Engineer: The target is dihydroneopterin aldolase from an Alphaproteobacteria bacterium: MSNIHYPARLGVHRLRLTPHLGYGEAERAVPQAIEVSVDLYLPQLPEACARDDGAFLCYHQLADVIKEVAYAQPYALIEYMAMRICAAIDAWLEHHAPLAGVRDVRYCFHLAKVQAAVPDLLGGSSFTYSTLPQGVPQ

The starting nanobody, numbered sequentially, is: EVQLVESGGGLVQAGGSLRLSCAASGSISNILVTGWYRQAPGKQRVVVASITSSGSTWYSNSVKGRFTISRDNAKNTVYLQMNSLKPEDTAVYYCWLVKNDLPIYWGQGTQVTVSS

The two are predicted to dock like this:
């Protein structure tokens, strides 16, 4: 069980991208559809919760961070792409969260490869990474 | 709308150098990534090099150490400096960019031919 409370959550869901991704070179040469989702868990309310002109965590900027990493190079492995994106999310949070009055933000990250190269695999494949403390419900 | 125009291609002997330019027109704010593909006859298009809005670069293994990508934001232009050219670098080179408001934009391509 966790003693940490996250009263608010901010999410980007099913951001659709078409980067060059695939273990085999032929697959990687063709753009592959992915969907990225991130839920930010906030231990404090940002200023925007109190004022309509208050400082906030911009989900448009978060989406741009994800896009920049996904398109910066070809990737063979979804796990590697995901961890590069998460590193960029970490850096973005470190710089921007304090400006909105929030610290110690945690997140759950999900990357889905919409169409897998495996025949009959209708749901695709995915990778999930969480920075939530143990025992915190998702 | 963004239009991309490549230039600087041509015929060059092996070991020589070329500099490709890609001029962007139209609305170019919020460019996240830009770079170059190439497509050799009978082959799939492959990513050669890219540069992000922050200036981070990536190169395919086949060109690393020989090619240098750079960006001039004041001129809205991306460059590919190609040194130590080999016959296997022969291809049509396409400029591309990603904005925060997809889709991806491409140029018409410029031919590079490297003779032995």
């Amino acid at each position: 069980m966790s003693n940490i409370h996250y009263p608010a959550r901010l999410g980007v869901h099913r951001l659709r991208l078409t980067p060059h991704l695939g273990y085999g070179e032929a697959e990687r040469a063709v753009p592959q559809a992915i969907e990225v989702s991130v839920d930010l868990y906030l231990p404090q309310l940002p200023e925007a919760c109190a004022r309509d002109d208050g400082a906030f965590l911009c989900y448009h900027q978060l989406a741009d961070v994800i896009k920049e990493v996904a398109y910066a190079q070809p990737y063979a492995l979804i796990e590697y792409m995901a961890m590069r994106i998460c590193a960029a999310i970490d850096a973005w949070l470190e710089h921007h969260a304090p400006l909105a009055g929030v610290r110690d933000v945690r997140y759950c990250f999900h990357l889905a490869k919409v169409q897998a190269a495996v025949p009959d695999l209708l749901g695709g494949s995915s990778f999930t990474y969480s920075t939530l403390p143990q025992g915190v419900p998702q | 709308e963004v239009q991309l125009v490549e230039s600087g291609g041509g015929l060059v002997q092996a070991g020589g150098s070329l500099r490709l330019s890609c001029a962007a027109s139209g609305s170019i704010s919020n460019i996240l990534v830009t770079g170059w593909y190439r497509q050799a006859p009978g082959k799939q298009r492959v990513v050669v090099a890219s540069i992000t809005s922050s200036g981070s670069t990536w190169y395919s293994n086949s060109v690393k150490g020989r090619f240098t990508i750079s960006r001039d934001n004041a001129k809205n232009t991306v460059y590919l400096q190609m040194n130590s050219l080999k016959p296997e670098d022969t291809a049509v080179y396409y400029c591309w960019l990603v904005k925060n408001d997809l889709p991806i934009y491409w140029g018409q391509g410029t031919q590079v031919t490297v003779s032995s």

Where does it sit?

Analyst: Its CDRs meet the target's helix around Glu68, Tyr71 and Ala72 and the following loop, while its framework reaches the target's His20 and Ala29. All structures and binding effects here are model predictions, not laboratory measurements.

Engineer: What about L32R+S50R+W58F+V98K? The binder's Leu32 touches the target's Asp64 and Lys67, Ser50 hydrogen-bonds to Ala72's backbone, Trp58 covers Gln73 and Pro74, and Val98 meets Tyr71.

Analyst: This design is far less likely to bind, by the model, and has no reliable placement. Long, charged side chains may fit these close contacts poorly.

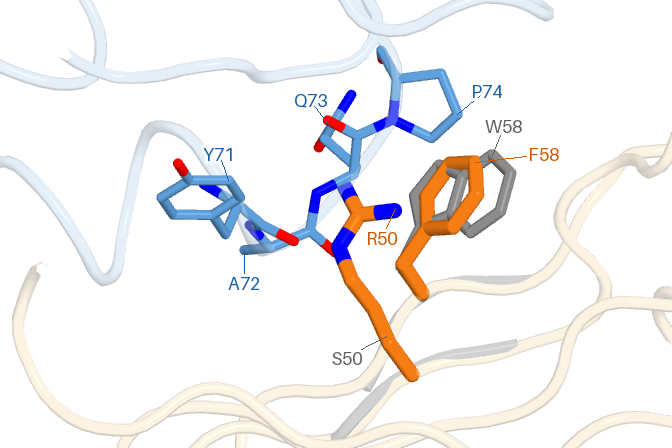
W58F and S50R on the parent's pose near Tyr71 through Pro74, with old side chains gray, new ones orange and target residues blue. Only one of the repeated predictions is pictured each time, with dashes for its possible hydrogen bonds; the text follows the consensus of the predictions, so the two can differ.

Engineer: And T52P+L102F? Thr52 in CDR2 rests against Glu68, and Leu102 in CDR3 grazes Tyr71.

Analyst: Predicted binding is essentially unchanged, so the parent stays. Proline touches Glu68 and Ala72, and the binder's Ser54 gains hydrogen bonds to Glu68, but phenylalanine only brushes Lys67, probably burying little.

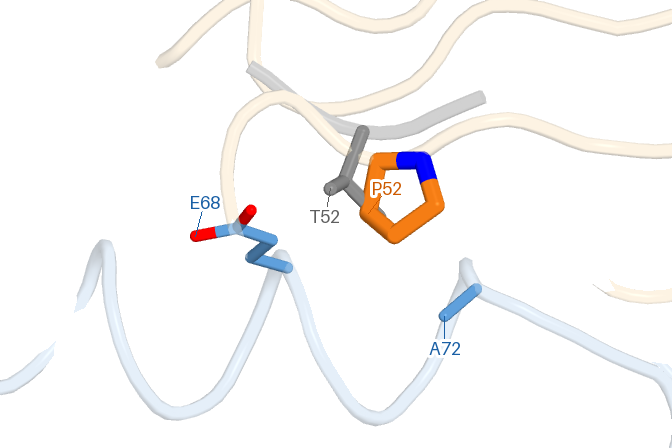
T52P beside the target's Glu68 and Ala72.

Engineer: How about L32Q+I104F? Leu32 in CDR1 contacts Asp64 and Lys67, and Ile104 in CDR3 leans on Tyr71.

Analyst: The pair is strongly disfavored by the calculation. No dependable pose emerges, leaving the cause unclear.

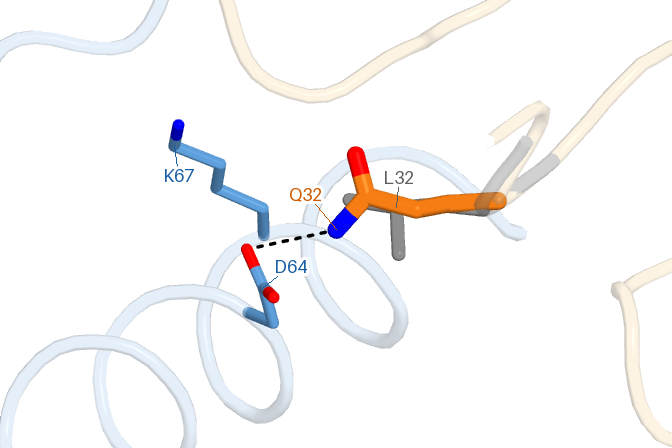
L32Q with the target's Asp64 and Lys67.

Engineer: What does L32N+S56T do? Leu32 has those same neighbors, and Ser56 in CDR2 has no lasting contact.

Analyst: It outperforms in silico and becomes the parent. The pose shifts: Asn32 lies against Tyr71, and Thr56 hydrogen-bonds to Glu68. The binder's Val33 leaves Glu68 and Ala72, while its Tyr37 and Arg45 bond to Ala29's backbone. A hydroxyl suits Glu68's carboxylate, but neither mutation can be credited alone.

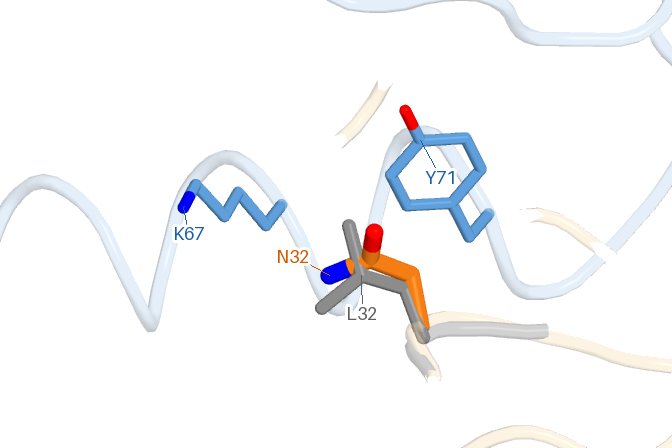
L32N near the target's Lys67 and Tyr71, with the old binder laid onto the new pose.

Engineer: Now S54G+D101S? Ser54 hydrogen-bonds to Glu68, while Asp101 in CDR3 forms a salt bridge with Lys67 and a hydrogen bond to Tyr71.

Analyst: Together they are predicted to boost binding, and both carry forward. Gly54 holds Glu68 through its backbone. Ser101 hydrogen-bonds to Arg16's backbone and to Thr18, and the binder's Pro103 settles against Thr18 and Pro31, though Tyr37 loses its bonds. Reaching this second patch may outweigh the lost salt bridge.

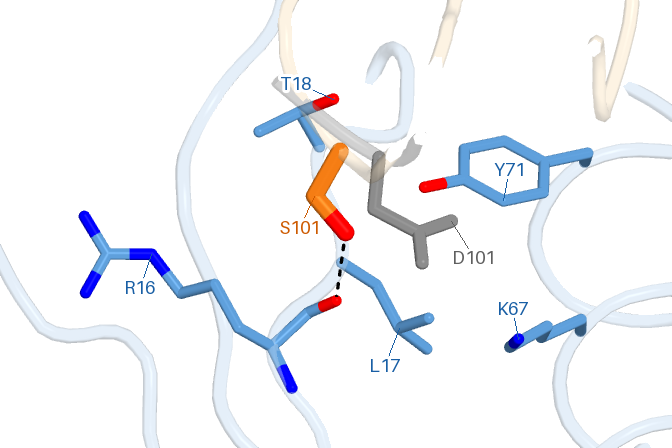
D101S among the target's Arg16, Leu17, Thr18, Lys67 and Tyr71.

Engineer: What of V33F+W58Y? Val33 in CDR1 touches Tyr71, and Trp58 in CDR2 spans Gln73 and Pro74.

Analyst: These are expected to hurt badly, and the model cannot place the binder with confidence. Phenylalanine might crowd Tyr71, or tyrosine might cover Pro74 less well than tryptophan's broad ring.

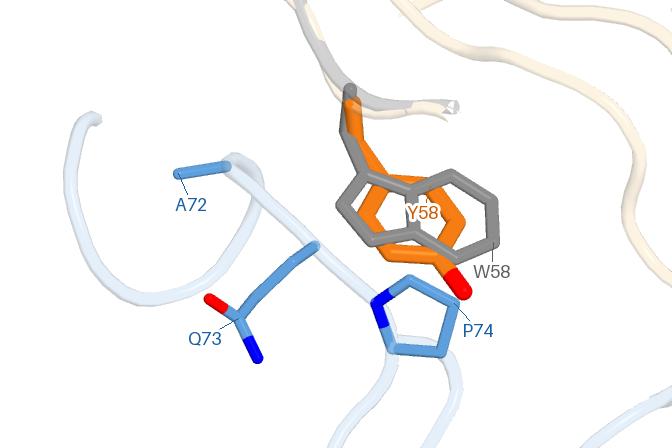
W58Y on the parent's pose beside the target's Ala72, Gln73 and Pro74.

Engineer: And S101Q+Y105M? Ser101 bonds to Arg16 and Thr18, while Tyr105 in CDR3 contacts Pro31.

Analyst: This design underperforms in silico. Gln101 only skims Arg16, Met105 finds no regular partner, and Pro103 leaves Thr18 and Pro31. The longer glutamine may hold the loop away, and methionine lacks a ring to lay against proline.

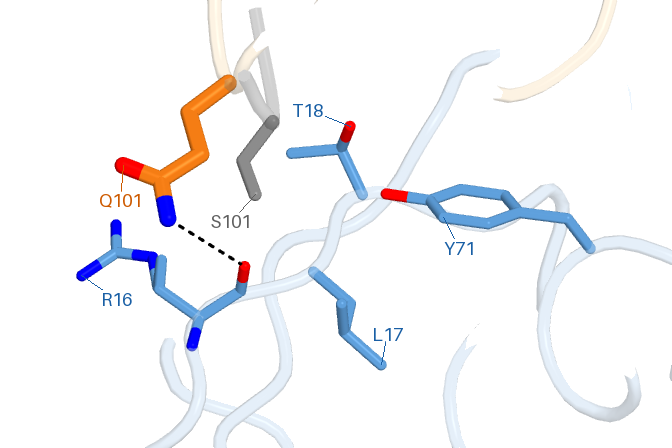
S101Q near the target's Arg16, Leu17, Thr18 and Tyr71.

Engineer: How does S50T+P103I fare? Ser50 in CDR2 now just grazes Tyr71 and Ala72, and Pro103 rests on Thr18 and Pro31.

Analyst: It is predicted to diminish binding sharply. Thr50 hydrogen-bonds to Ala72's backbone, but Ile103 makes no sustained contact and Ser101 loses its packing against Arg16. CDR3 seems to loosen without another residue taking over.

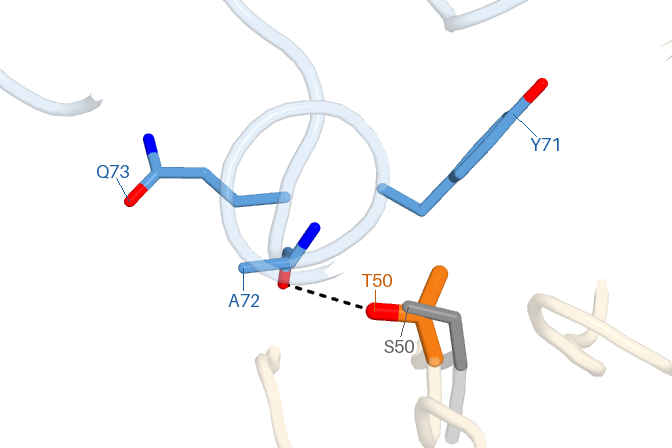
S50T beside the target's Tyr71, Ala72 and Gln73.

Engineer: Consider N32S+V33I+S50R+T52W. Asn32 and Val33 touch Tyr71, Ser50 brushes Tyr71 and Ala72, and Thr52 bonds to Glu68 and contacts Tyr71.

Analyst: The calculation heavily disfavors it. The binder docks differently, with Ser32 and Ile33 at Asp64, Arg50 salt-bridged to Glu68, and Trp52 against Gln61, Asp64, Val65 and Trp92. The bulkier CDR2 probably cannot fit its former place.

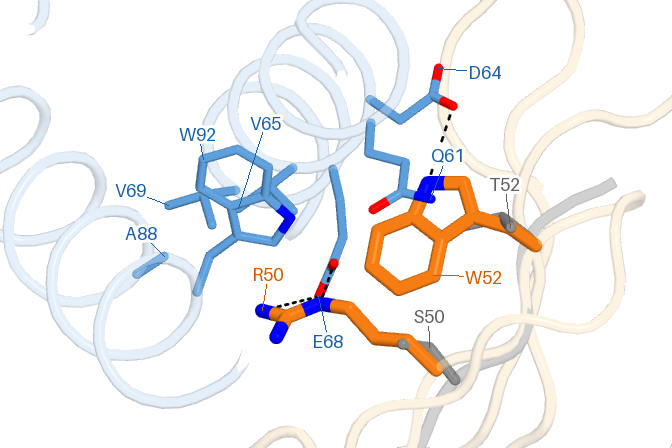
T52W and S50R near the target's Asp64, Val65, Glu68 and Trp92, with the old binder laid onto the new pose.

Engineer: What about N32Y+S53D? Asn32 sits against Tyr71, and Ser53 in CDR2 lightly contacts Glu68.

Analyst: By the model, binding is much less likely. Tyr32 hydrogen-bonds to Lys67 and touches Tyr71, but Ser101 and Pro103 lose their packing on the second patch. Asp53 remains near Glu68, where like charges may repel.

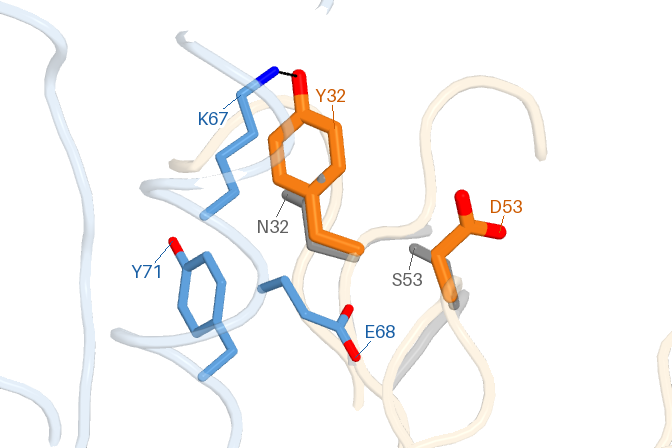
N32Y and S53D with the target's Lys67, Glu68 and Tyr71.

Engineer: And V33W+G55S+S101L+L102M? Val33 meets Tyr71 and Ser101 bonds to Arg16 and Thr18, while Gly55 skims Glu68 and Leu102 skims Thr18.

Analyst: It underperforms severely in silico, with no trustworthy pose. Leucine cannot make serine's side-chain hydrogen bond, and tryptophan may be too large beside Tyr71.

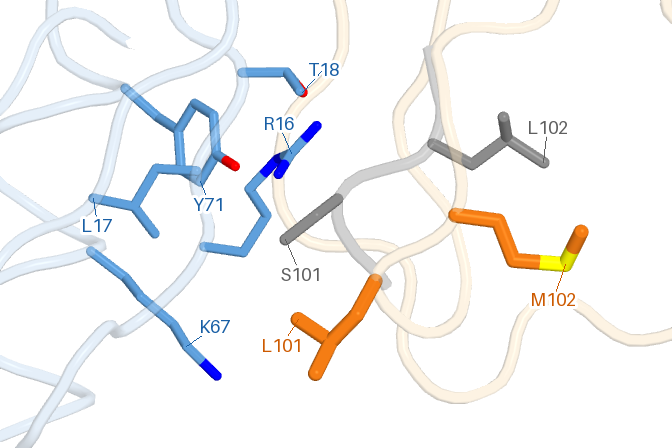
S101L and L102M on the parent's pose near the target's Arg16, Thr18 and Tyr71.

Engineer: How about S53A+V98P+S101L+P103Q? Ser53 grazes Glu68 and Val98 touches Tyr71, while Ser101 and Pro103 hold Arg16, Thr18 and Pro31.

Analyst: A steep drop in binding is predicted, and the placement is uncertain. Moving a proline within CDR3 could reshape the loop, and Ser101's hydroxyl is again missing.

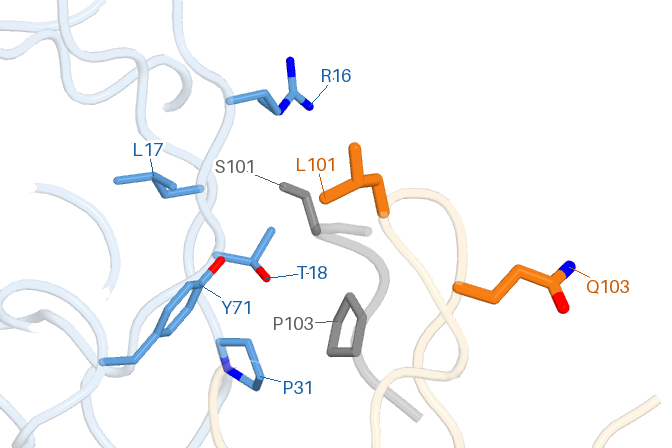
S101L and P103Q on the parent's pose near the target's Arg16, Thr18 and Pro31.

Engineer: What does N100D+L102T+P103D+I104N do? Within CDR3, Asn100 and Ile104 have no stable contacts, Leu102 brushes Thr18, and Pro103 lies on Thr18 and Pro31.

Analyst: The set is expected to help and becomes the parent. Thr102 nestles against Arg16, Leu17 and Thr18, while Asn104 hydrogen-bonds to Thr18 and touches Pro31. Ser101 now bonds to Lys67 and Tyr71, and framework contacts with His20 and Ala29 return. Compact polar residues plausibly suit this patch. Neither aspartate keeps a target contact, so their role is unexplained.

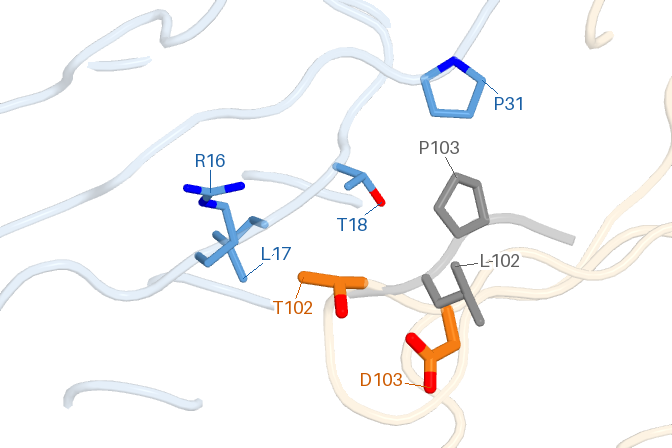
L102T and P103D with the target's Arg16, Leu17, Thr18 and Pro31.

Engineer: And T52S+V98Y? Thr52 bonds to Glu68 and contacts Tyr71 and Ala72, while Val98 touches Tyr71.

Analyst: This design is far less likely to bind, by the model, and yields no convincing complex. Serine gives up a methyl group that may fill space against the helix, and tyrosine may overcrowd Tyr71.

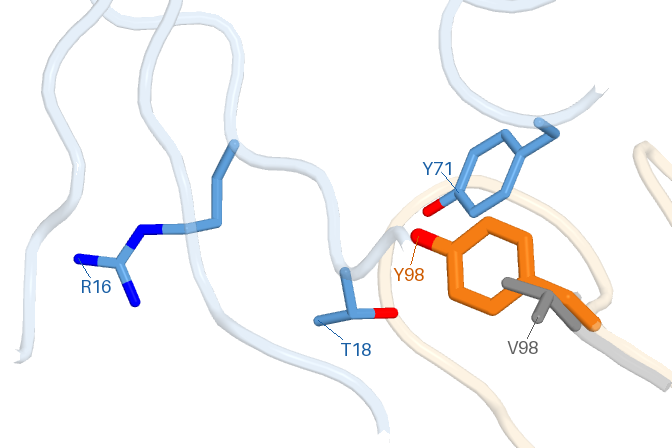
V98Y on the parent's pose near the target's Arg16, Thr18 and Tyr71.

Engineer: What about W58V+V98W? Trp58 covers Gln73 and Pro74, and Val98 rests against Tyr71.

Analyst: It is strongly disfavored by the calculation. The binder relocates, putting Val58 against the target's Cys58, Gln61 and His96, and Trp98 against Val65, Ala88, Ala91 and Trp92. Exchanging large and small side chains likely spoils the original fit.

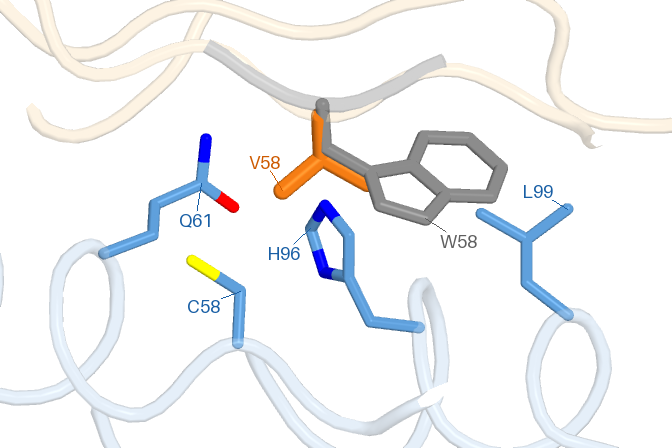
W58V near the target's Cys58, Gln61, His96 and Leu99, with the old binder laid onto the new pose.

Engineer: Which design comes out best?

Analyst: The one carrying L32N+S54G+S56T+N100D+D101S+L102T+P103D+I104N, which far outperforms the start in silico and has a confidently predicted interface: EVQLVESGGGLVQAGGSLRLSCAASGSISNINVTGWYRQAPGKQRVVVASITSGGTTWYSNSVKGRFTISRDNAKNTVYLQMNSLKPEDTAVYYCWLVKDSTDNYWGQGTQVTVSS

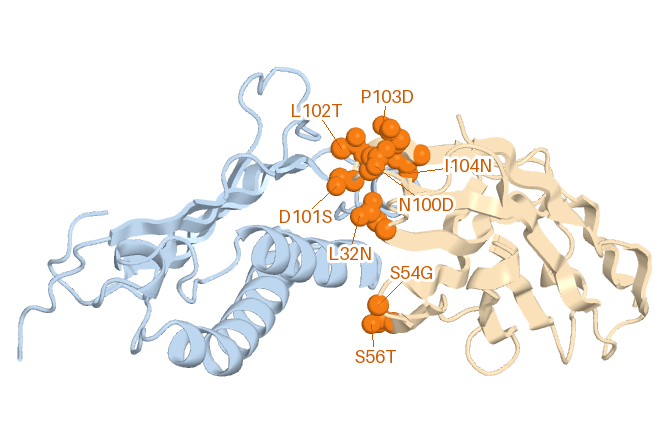
The final complex, with the target pale blue, the binder pale orange and mutated side chains as orange spheres.

Engineer: So what does this target want from a binder?

Analyst: The predictions favor compact side chains at binder positions 32, 33 and 98 around the target's Tyr71, and hydrogen-bond donors for Glu68, supplied by Thr52, Thr56 and Gly54's backbone. They favor Trp58's broad ring over Gln73 and Pro74, and small polar residues at 101, 102 and 104, reaching Lys67, Arg16 through Thr18, and Pro31. The binder's Tyr37, Val47 and Trp96 cover His20, its Gln44 meets Ala26 and Ala29, and its Trp106 meets Pro31.

They disfavor designs with bulky residues at 33 or 98, arginine at 50, a smaller residue at 58, or a longer one at 101. Because mutations always come in groups, these single-position preferences remain inferences.